This site asks a binder to cover a little hydrophobic surface and satisfy exposed backbone groups while sitting among acidic side chains. It belongs to a phage protein of the N4 Gp49/phage Sf6 gene 66 family from Sinirhodobacter huangdaonensis, and the binder is a 63-residue minibinder. All structures and binding outcomes here are computed predictions, not measurements.

Target sequence: MLEAAAQDGSLREIWLDIDRVRINDEQDIEAEIKGKGLTAARITPNMIDAEIVGEEYHVFPGSSLTICCLTLKNGFTVTGESACASPGNFDAEIGRKIAWGNAREKIWPLMGFRLRDQLSA

Starting binder: GKIREYKYRGYTIIVYRGKNSVLVVVYDPDGEFVFREPYQYIPSEEELEEILEEVEEKIDELQ

This is the structural model for those sequences.
């Protein structure tokens, strides 16, 4: 009985201890911010990939230039490009992969800036 | 915009349509990104069903 009450009492003690440390209202707000994903020490590759909701390519006819346009959840876009110096080195799949990577790299500072801005509030 | 969203074996499959493109995005049951498949055209309804069958096969391979 006492052991069962102790286990259940840990949840009640959490609720009762809130009154003892009311200054923790700021800590509770910070915990809520952290619970919303704002507490990541770093932006992860999965977070970057999860933001992408559009992926389009354009190859300029008669050239080796490929442009990738990625659309993020909020509608913002980033672009990346690839080009070969020699037309004979052009490969459409490799061009798309390079352009995609260059576009995706631009998302990192955007996510980092947003996170820093939120943490500095 | 999002034109279809459904679950397959606990994974969430979302189809986003652009002006001349479609992007299929897959999230696992925990909401984490798994993979995506881009298409540089607007598939017909029949073509989209074939695409989604292939996406579901890829999910099966992850099991």
């Amino acid at each position: 009985m006492l052991e069962a009450a102790a286990q259940d009492g840990s949840l009640r003690e959490i609720w009762l201890d809130i009154d003892r440390v009311r200054i923790n209202d700021e800590q509770d707000i910070e915990a809520e911010i952290k619970g919303k994903g704002l507490t990541a020490a770093r932006i992860t590759p999965n977070m970057i990939d999860a933001e992408i909701v559009g992926e389009e390519y354009h190859v300029f006819p008669g050239s080796s230039l490929t442009i990738c346009c990625l659309t993020l959840k909020n509608g913002f876009t980033v672009t990346g490009e690839s080009a070969c110096a020699s037309p004979g080195n052009f490969d459409a799949e490799i061009g798309r992969k390079i352009a995609w990577g260059n576009a995706r790299e631009k998302i990192w500072p955007l996510m980092g800036f947003r996170l820093r801005d939120q943490l500095s509030a | 915009g999002k034109i279809r969203e459904y679950k397959y074996r606990g994974y969430t499959i979302i189809v986003y349509r652009g002006k001349n493109s479609v992007l299929v995005v897959v999230y696992d049951p925990d909401g984490e990104f798994v993979f995506r498949e881009p298409y540089q055209y607007i598939p017909s309804e029949e073509e989209l069903e074939e695409i989604l069958e292939e996406v579901e096969e890829k999910i099966d391979e992850l099991q």

The target presents a strand running through V53, G54, E55, E56 and Y57, preceded by I52 and a helix carrying N46, D49 and A50. The binder lays its sheet against this surface, with its L23 across target residues 52 to 55. Each round edits the current lead, the best design so far.

Round 1 is F33A, which the model says likely has no effect on binding. The binder's loop residue F33 rests on target D49 and A50 and hydrogen-bonds through its backbone to target N46, whereas alanine only grazes D49. The binder shifts and its R36 gains salt bridges to target D19 and E55, which may offset the losses. The edit is not kept.

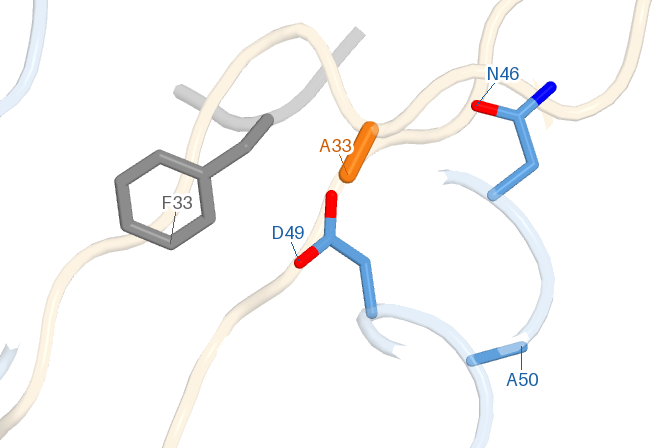
F33A beside target N46, D49 and A50, with the old side chain gray, the new one orange and target residues blue. Here and below, any dashes link polar atoms that lie close in one sampled model; the text follows the consensus of the predictions, so the two can differ.

With E32K in place in round 2, predicted binding rises, and this becomes the current lead. The loop glutamate lies against target N46, which lysine hardly reaches. Meanwhile binder R36 trades contacts with target D49 for a salt bridge to E55 and packing against W100. Reversing a negative charge plausibly suits this acidic surface, though the gain may be indirect.

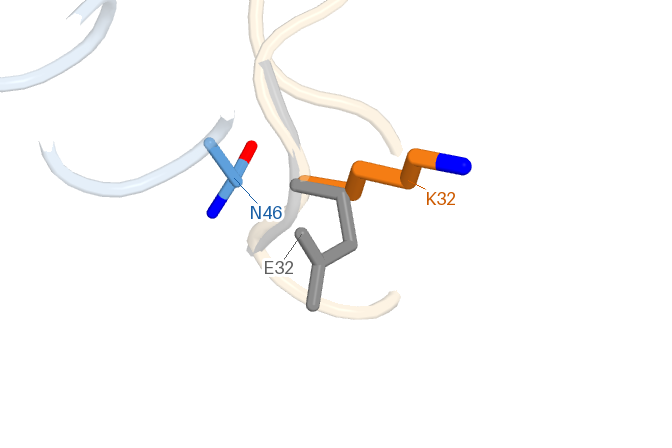
E32K near target N46, with the old binder overlaid on the new pose.

In round 3, S21N is predicted to leave the binder about as potent as the current lead, and serine stays. Asparagine keeps the packing against target E56 but loses the hydrogen bond, suggesting that this bond is dispensable.

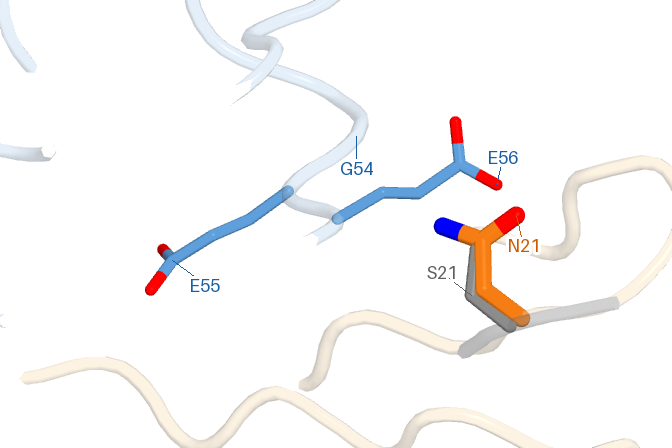
S21N alongside target G54, E55 and E56.

Round 4 combines V25K/Y27L/K32D, which by the model's account likely diminishes binding. Binder K25 hydrogen-bonds to the backbone of target D49, A50 and I52, where valine only brushed I52. However, binder L27 loses the tyrosine's contact with target A50, and D32 puts an acid back against target N46. Either could outweigh the new bonds, and the set is dropped.

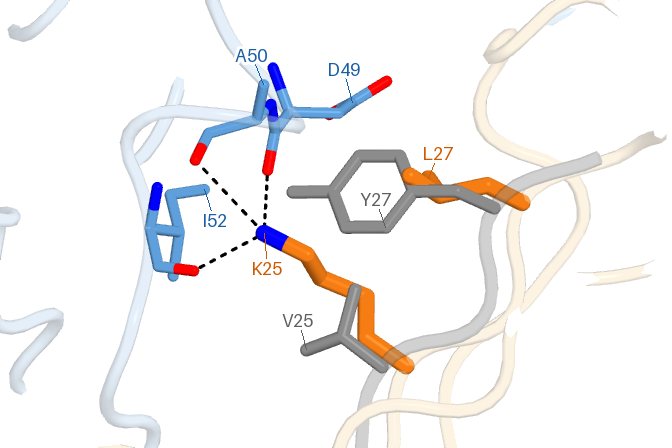
V25K and Y27L with target D49, A50 and I52.

With P38F in round 5, predicted binding falls sharply. The proline, on the binder's fourth strand, sits against target E55, and with phenylalanine the model finds no reliable placement for the binder. A large ring may not fit this close approach.

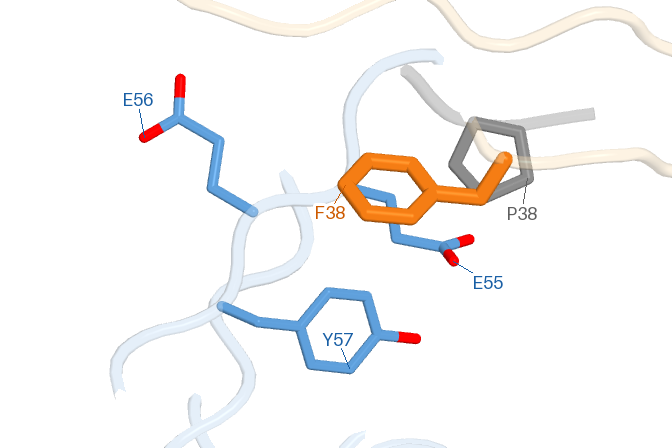
P38F with target E55, E56 and Y57.

Round 6 takes Y27L alone, which is expected to make the binder far less potent. The third-strand tyrosine leans on target A50, while the leucine variant has no convincing bound arrangement. Leucine may lack the ring's reach or flat face, and this edit could account for the loss in round 4.

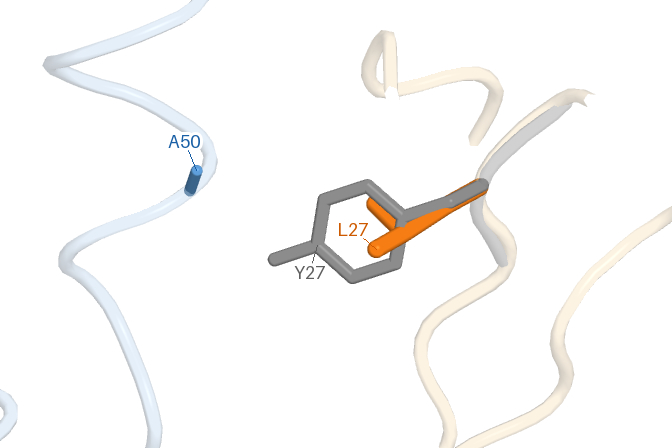
Y27L near target A50, overlaid on the earlier design's pose.

From what the model says, R36K in round 7 likely diminishes binding greatly. This fourth-strand arginine pairs with target E55 and lies against target W100; with lysine, the binding mode becomes uncertain. Charge alone seems insufficient, perhaps because the flat guanidinium group can both cover a ring and donate several hydrogen bonds.

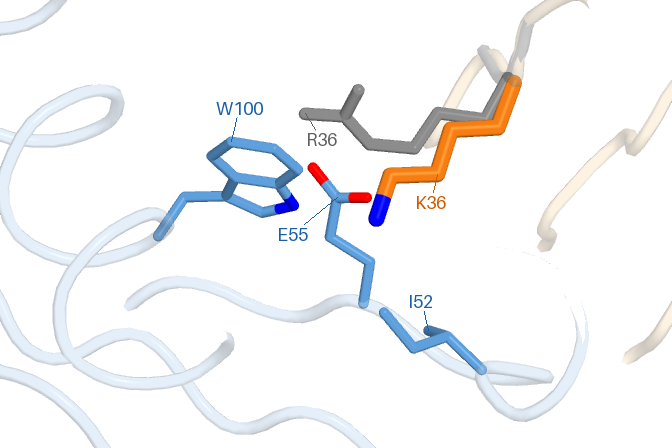
R36K with target I52, E55 and W100, overlaid on the earlier design's pose.

With Y16R in round 8, modelled binding drops steeply. The binder's second-strand tyrosine covers target V53, and the arginine variant cannot be placed with confidence. Even on an acidic target, a valine probably makes a better partner for a ring than for a charge.

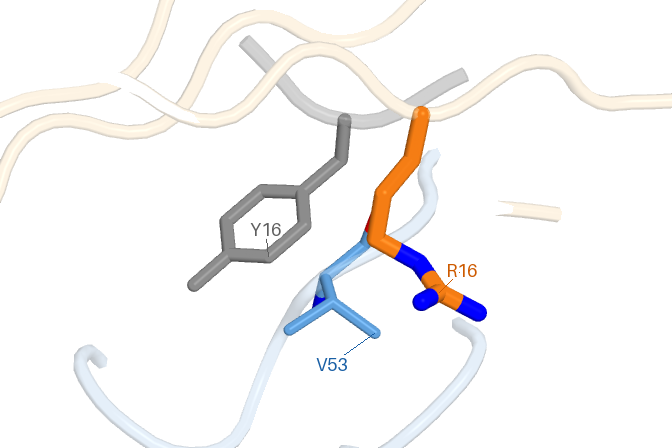
Y16R next to target V53.

In round 9, F33M is predicted to render the binder more potent, and it becomes the current lead. Methionine keeps the contact with target D49 and reaches target W100, although the backbone bond to N46 goes and binder L23 slips off target I52. Since alanine made little difference earlier, the benefit probably comes from what the flexible chain reaches more than from removing the ring.

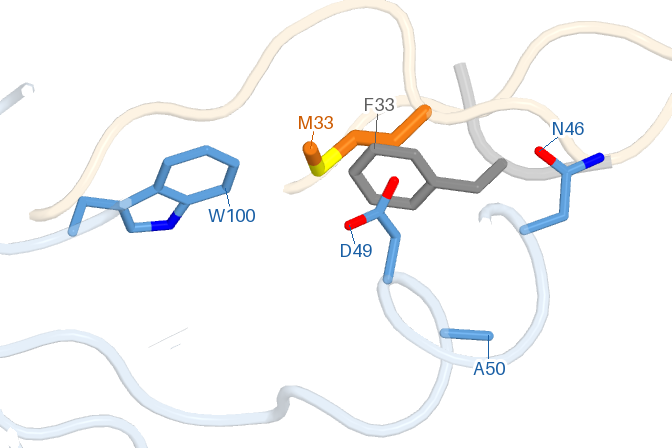
F33M among target N46, D49, A50 and W100.

Round 10 is Y16W, which according to the model likely leaves binding unchanged. Either ring covers target V53, consistent with a preference for an aromatic face here. The current lead keeps its tyrosine.

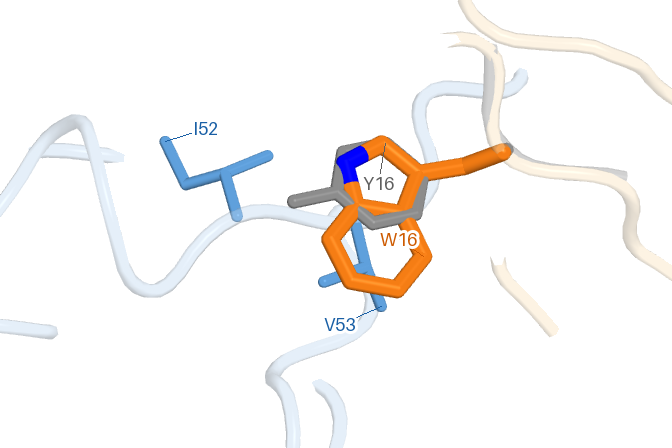
Y16W beside target I52 and V53.

With Q40E in round 11, computed binding falls a long way. The binder's loop glutamine hydrogen-bonds to the backbone of target E55 and Y57 and rests on E56, while the variant yields no trustworthy complex. Glutamate has nearly the same shape, so the likely problems are losing the amide donor and adding an acid beside two others.

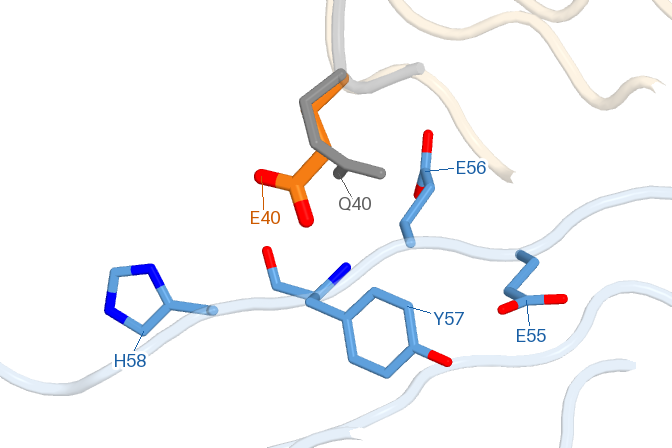
Q40E with target E55, E56, Y57 and H58, overlaid on the earlier design's pose.

Round 12, Y16W/V25K/D30E, is expected to leave the binder about equally potent. Binder W16 still covers target V53, and binder position 30 skims target N46 with either acid. K25 adds hydrogen bonds to the backbone of target D49 and I52, where valine had no lasting contact, but these may only repay the cost of stripping water from lysine. The set is not kept.

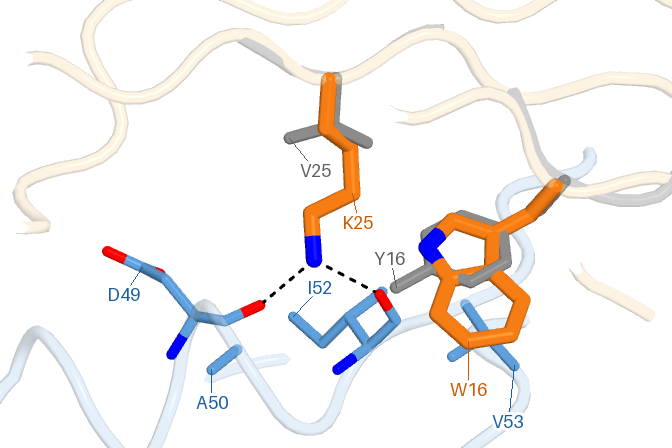
Y16W and V25K with target D49, A50, I52 and V53.

Round 13 brings I14V/Y16W/G18Q, which the model says likely enhances binding, and all three edits enter the current lead. Where the loop glycine had no stable contact, binder Q18 hydrogen-bonds to the backbone of target V53 and packs against G54 and T71. Binder W16 stays on target V53, and position 14 remains off the interface. With Y16W neutral alone, glutamine is a plausible contributor, but no variant isolates it.

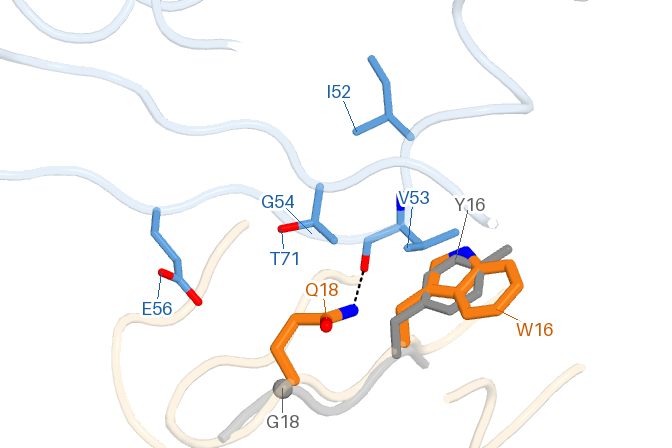
Y16W and G18Q with target I52, V53, G54, E56 and T71.

With M33F/Q40D/I42N in round 14, predicted binding falls heavily. Binder F33 regains target N46 and A50 but gives up W100, D40 loses the glutamine's hold on the target strand, and position 42 makes no steady contact either way. The binder shifts, breaking the bond from its Q18 to target V53. Rounds 9 and 11 cast suspicion on the first two edits, though their shares are unknown.

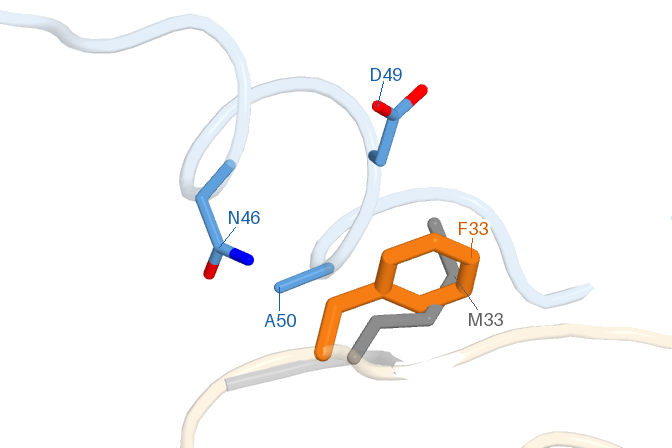
M33F with target N46, D49 and A50, the old binder overlaid on the new pose.

Round 15 applies P38F to the current lead, and the binder is predicted to be far less potent. Phenylalanine touches target Y57 as well as the proline's partner E55, but the binder moves and its Q40 loses the backbone bond to E55. Extra bulk seems to disturb the neighboring hydrogen bonding.

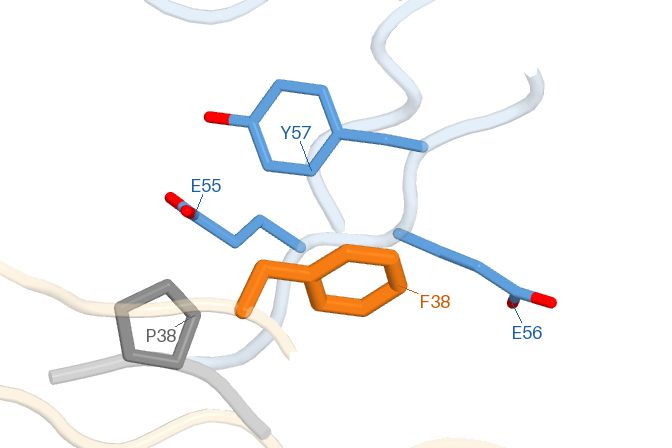
P38F alongside target E55, E56 and Y57.

Going by the model, R36M in round 16 likely weakens binding severely. Methionine cannot reproduce arginine's salt bridge to target E55, even if it might cover target W100, and no dependable pose emerges. Together with the lysine result, this suggests that both charge and shape matter.

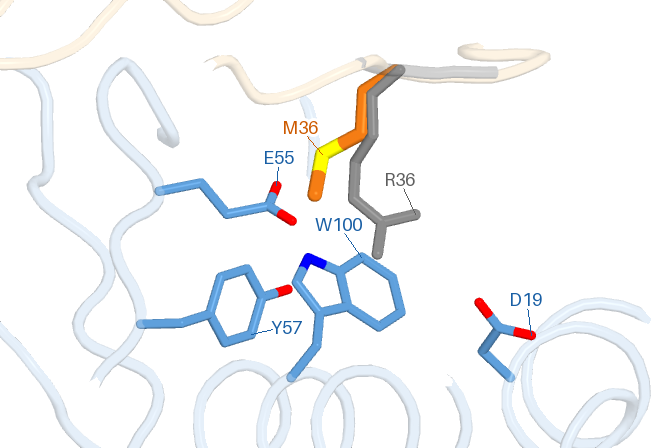
R36M with target D19, E55, Y57 and W100, overlaid on the earlier design's pose.

With S21D in round 17, expected binding plunges. Serine hydrogen-bonds to target E56, whereas the aspartate variant has no well-defined docking. The similarly sized asparagine was tolerated, so repulsion between carboxylates is the likely cause.

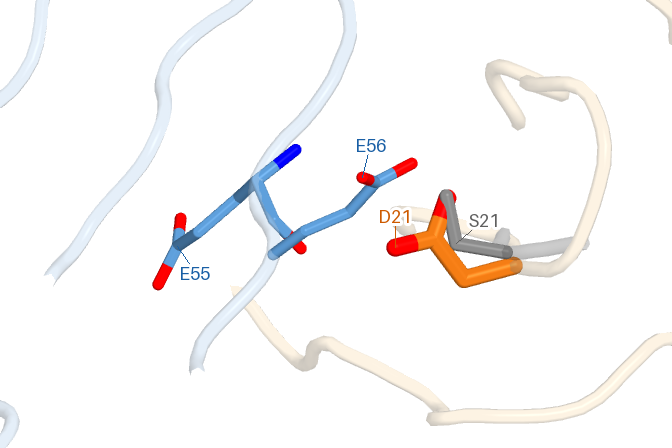
S21D near target E55 and E56, overlaid on the earlier design's pose.

In round 18, S21K is predicted to make the binder far less potent. Lysine replaces serine's hydrogen bond with a salt bridge to target E56, but binder Q18 loses its backbone bond to target V53 and its packing on G54 and T71. The long side chain apparently costs the loop more than the charge pair returns.

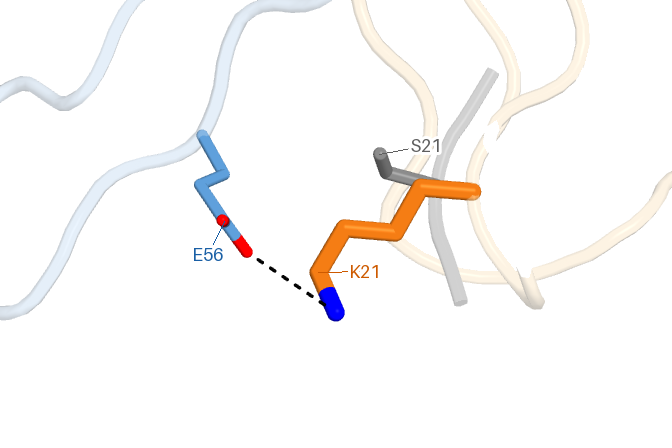
S21K next to target E56.

The best design overall comes from round 13. It carries I14V/Y16W/G18Q/E32K/F33M, has a confidently modelled interface, and is predicted to bind far better than the start.

Final binder: GKIREYKYRGYTIVVWRQKNSVLVVVYDPDGKMVFREPYQYIPSEEELEEILEEVEEKIDELQ

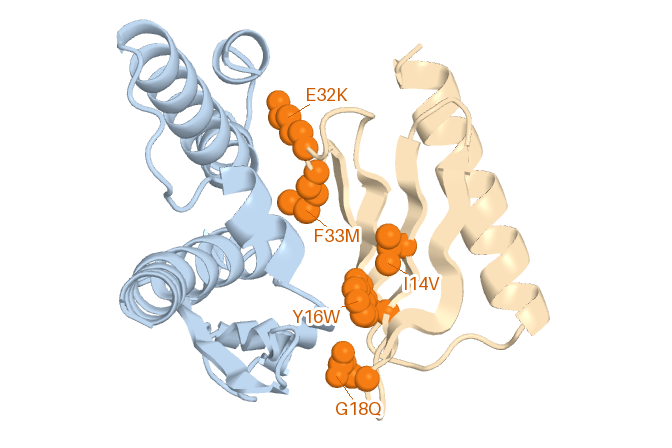
The final complex, with the target pale blue, the binder pale orange and side chains that differ from the start as orange spheres.

The predictions favor a binder that holds the target strand's backbone with neutral amides: binder Q18 at target V53, and binder Q40 at target E55 and Y57. Around these they favor an aromatic residue at binder position 16 over target V53, a small neutral polar residue at 21, and compact proline at 38. Binder L23 spans the strand too, though it was never varied. Arginine at 36 serves target E55 and W100 together, methionine at 33 adds packing on target D49 and W100, and lysine is preferred to glutamate at 32.

They disfavor acids at binder positions 21 and 40, arginine at 16, a bulky ring at 38, and lysine or methionine at 36. Leucine at 27 also fares badly, although the tyrosine there is not among the final contacts. Added positive charge appears to help only where it fits: lysine at 25 brings hydrogen bonds with no evident benefit in the combinations tried, and lysine at 21 gains a salt bridge while predicted binding falls sharply.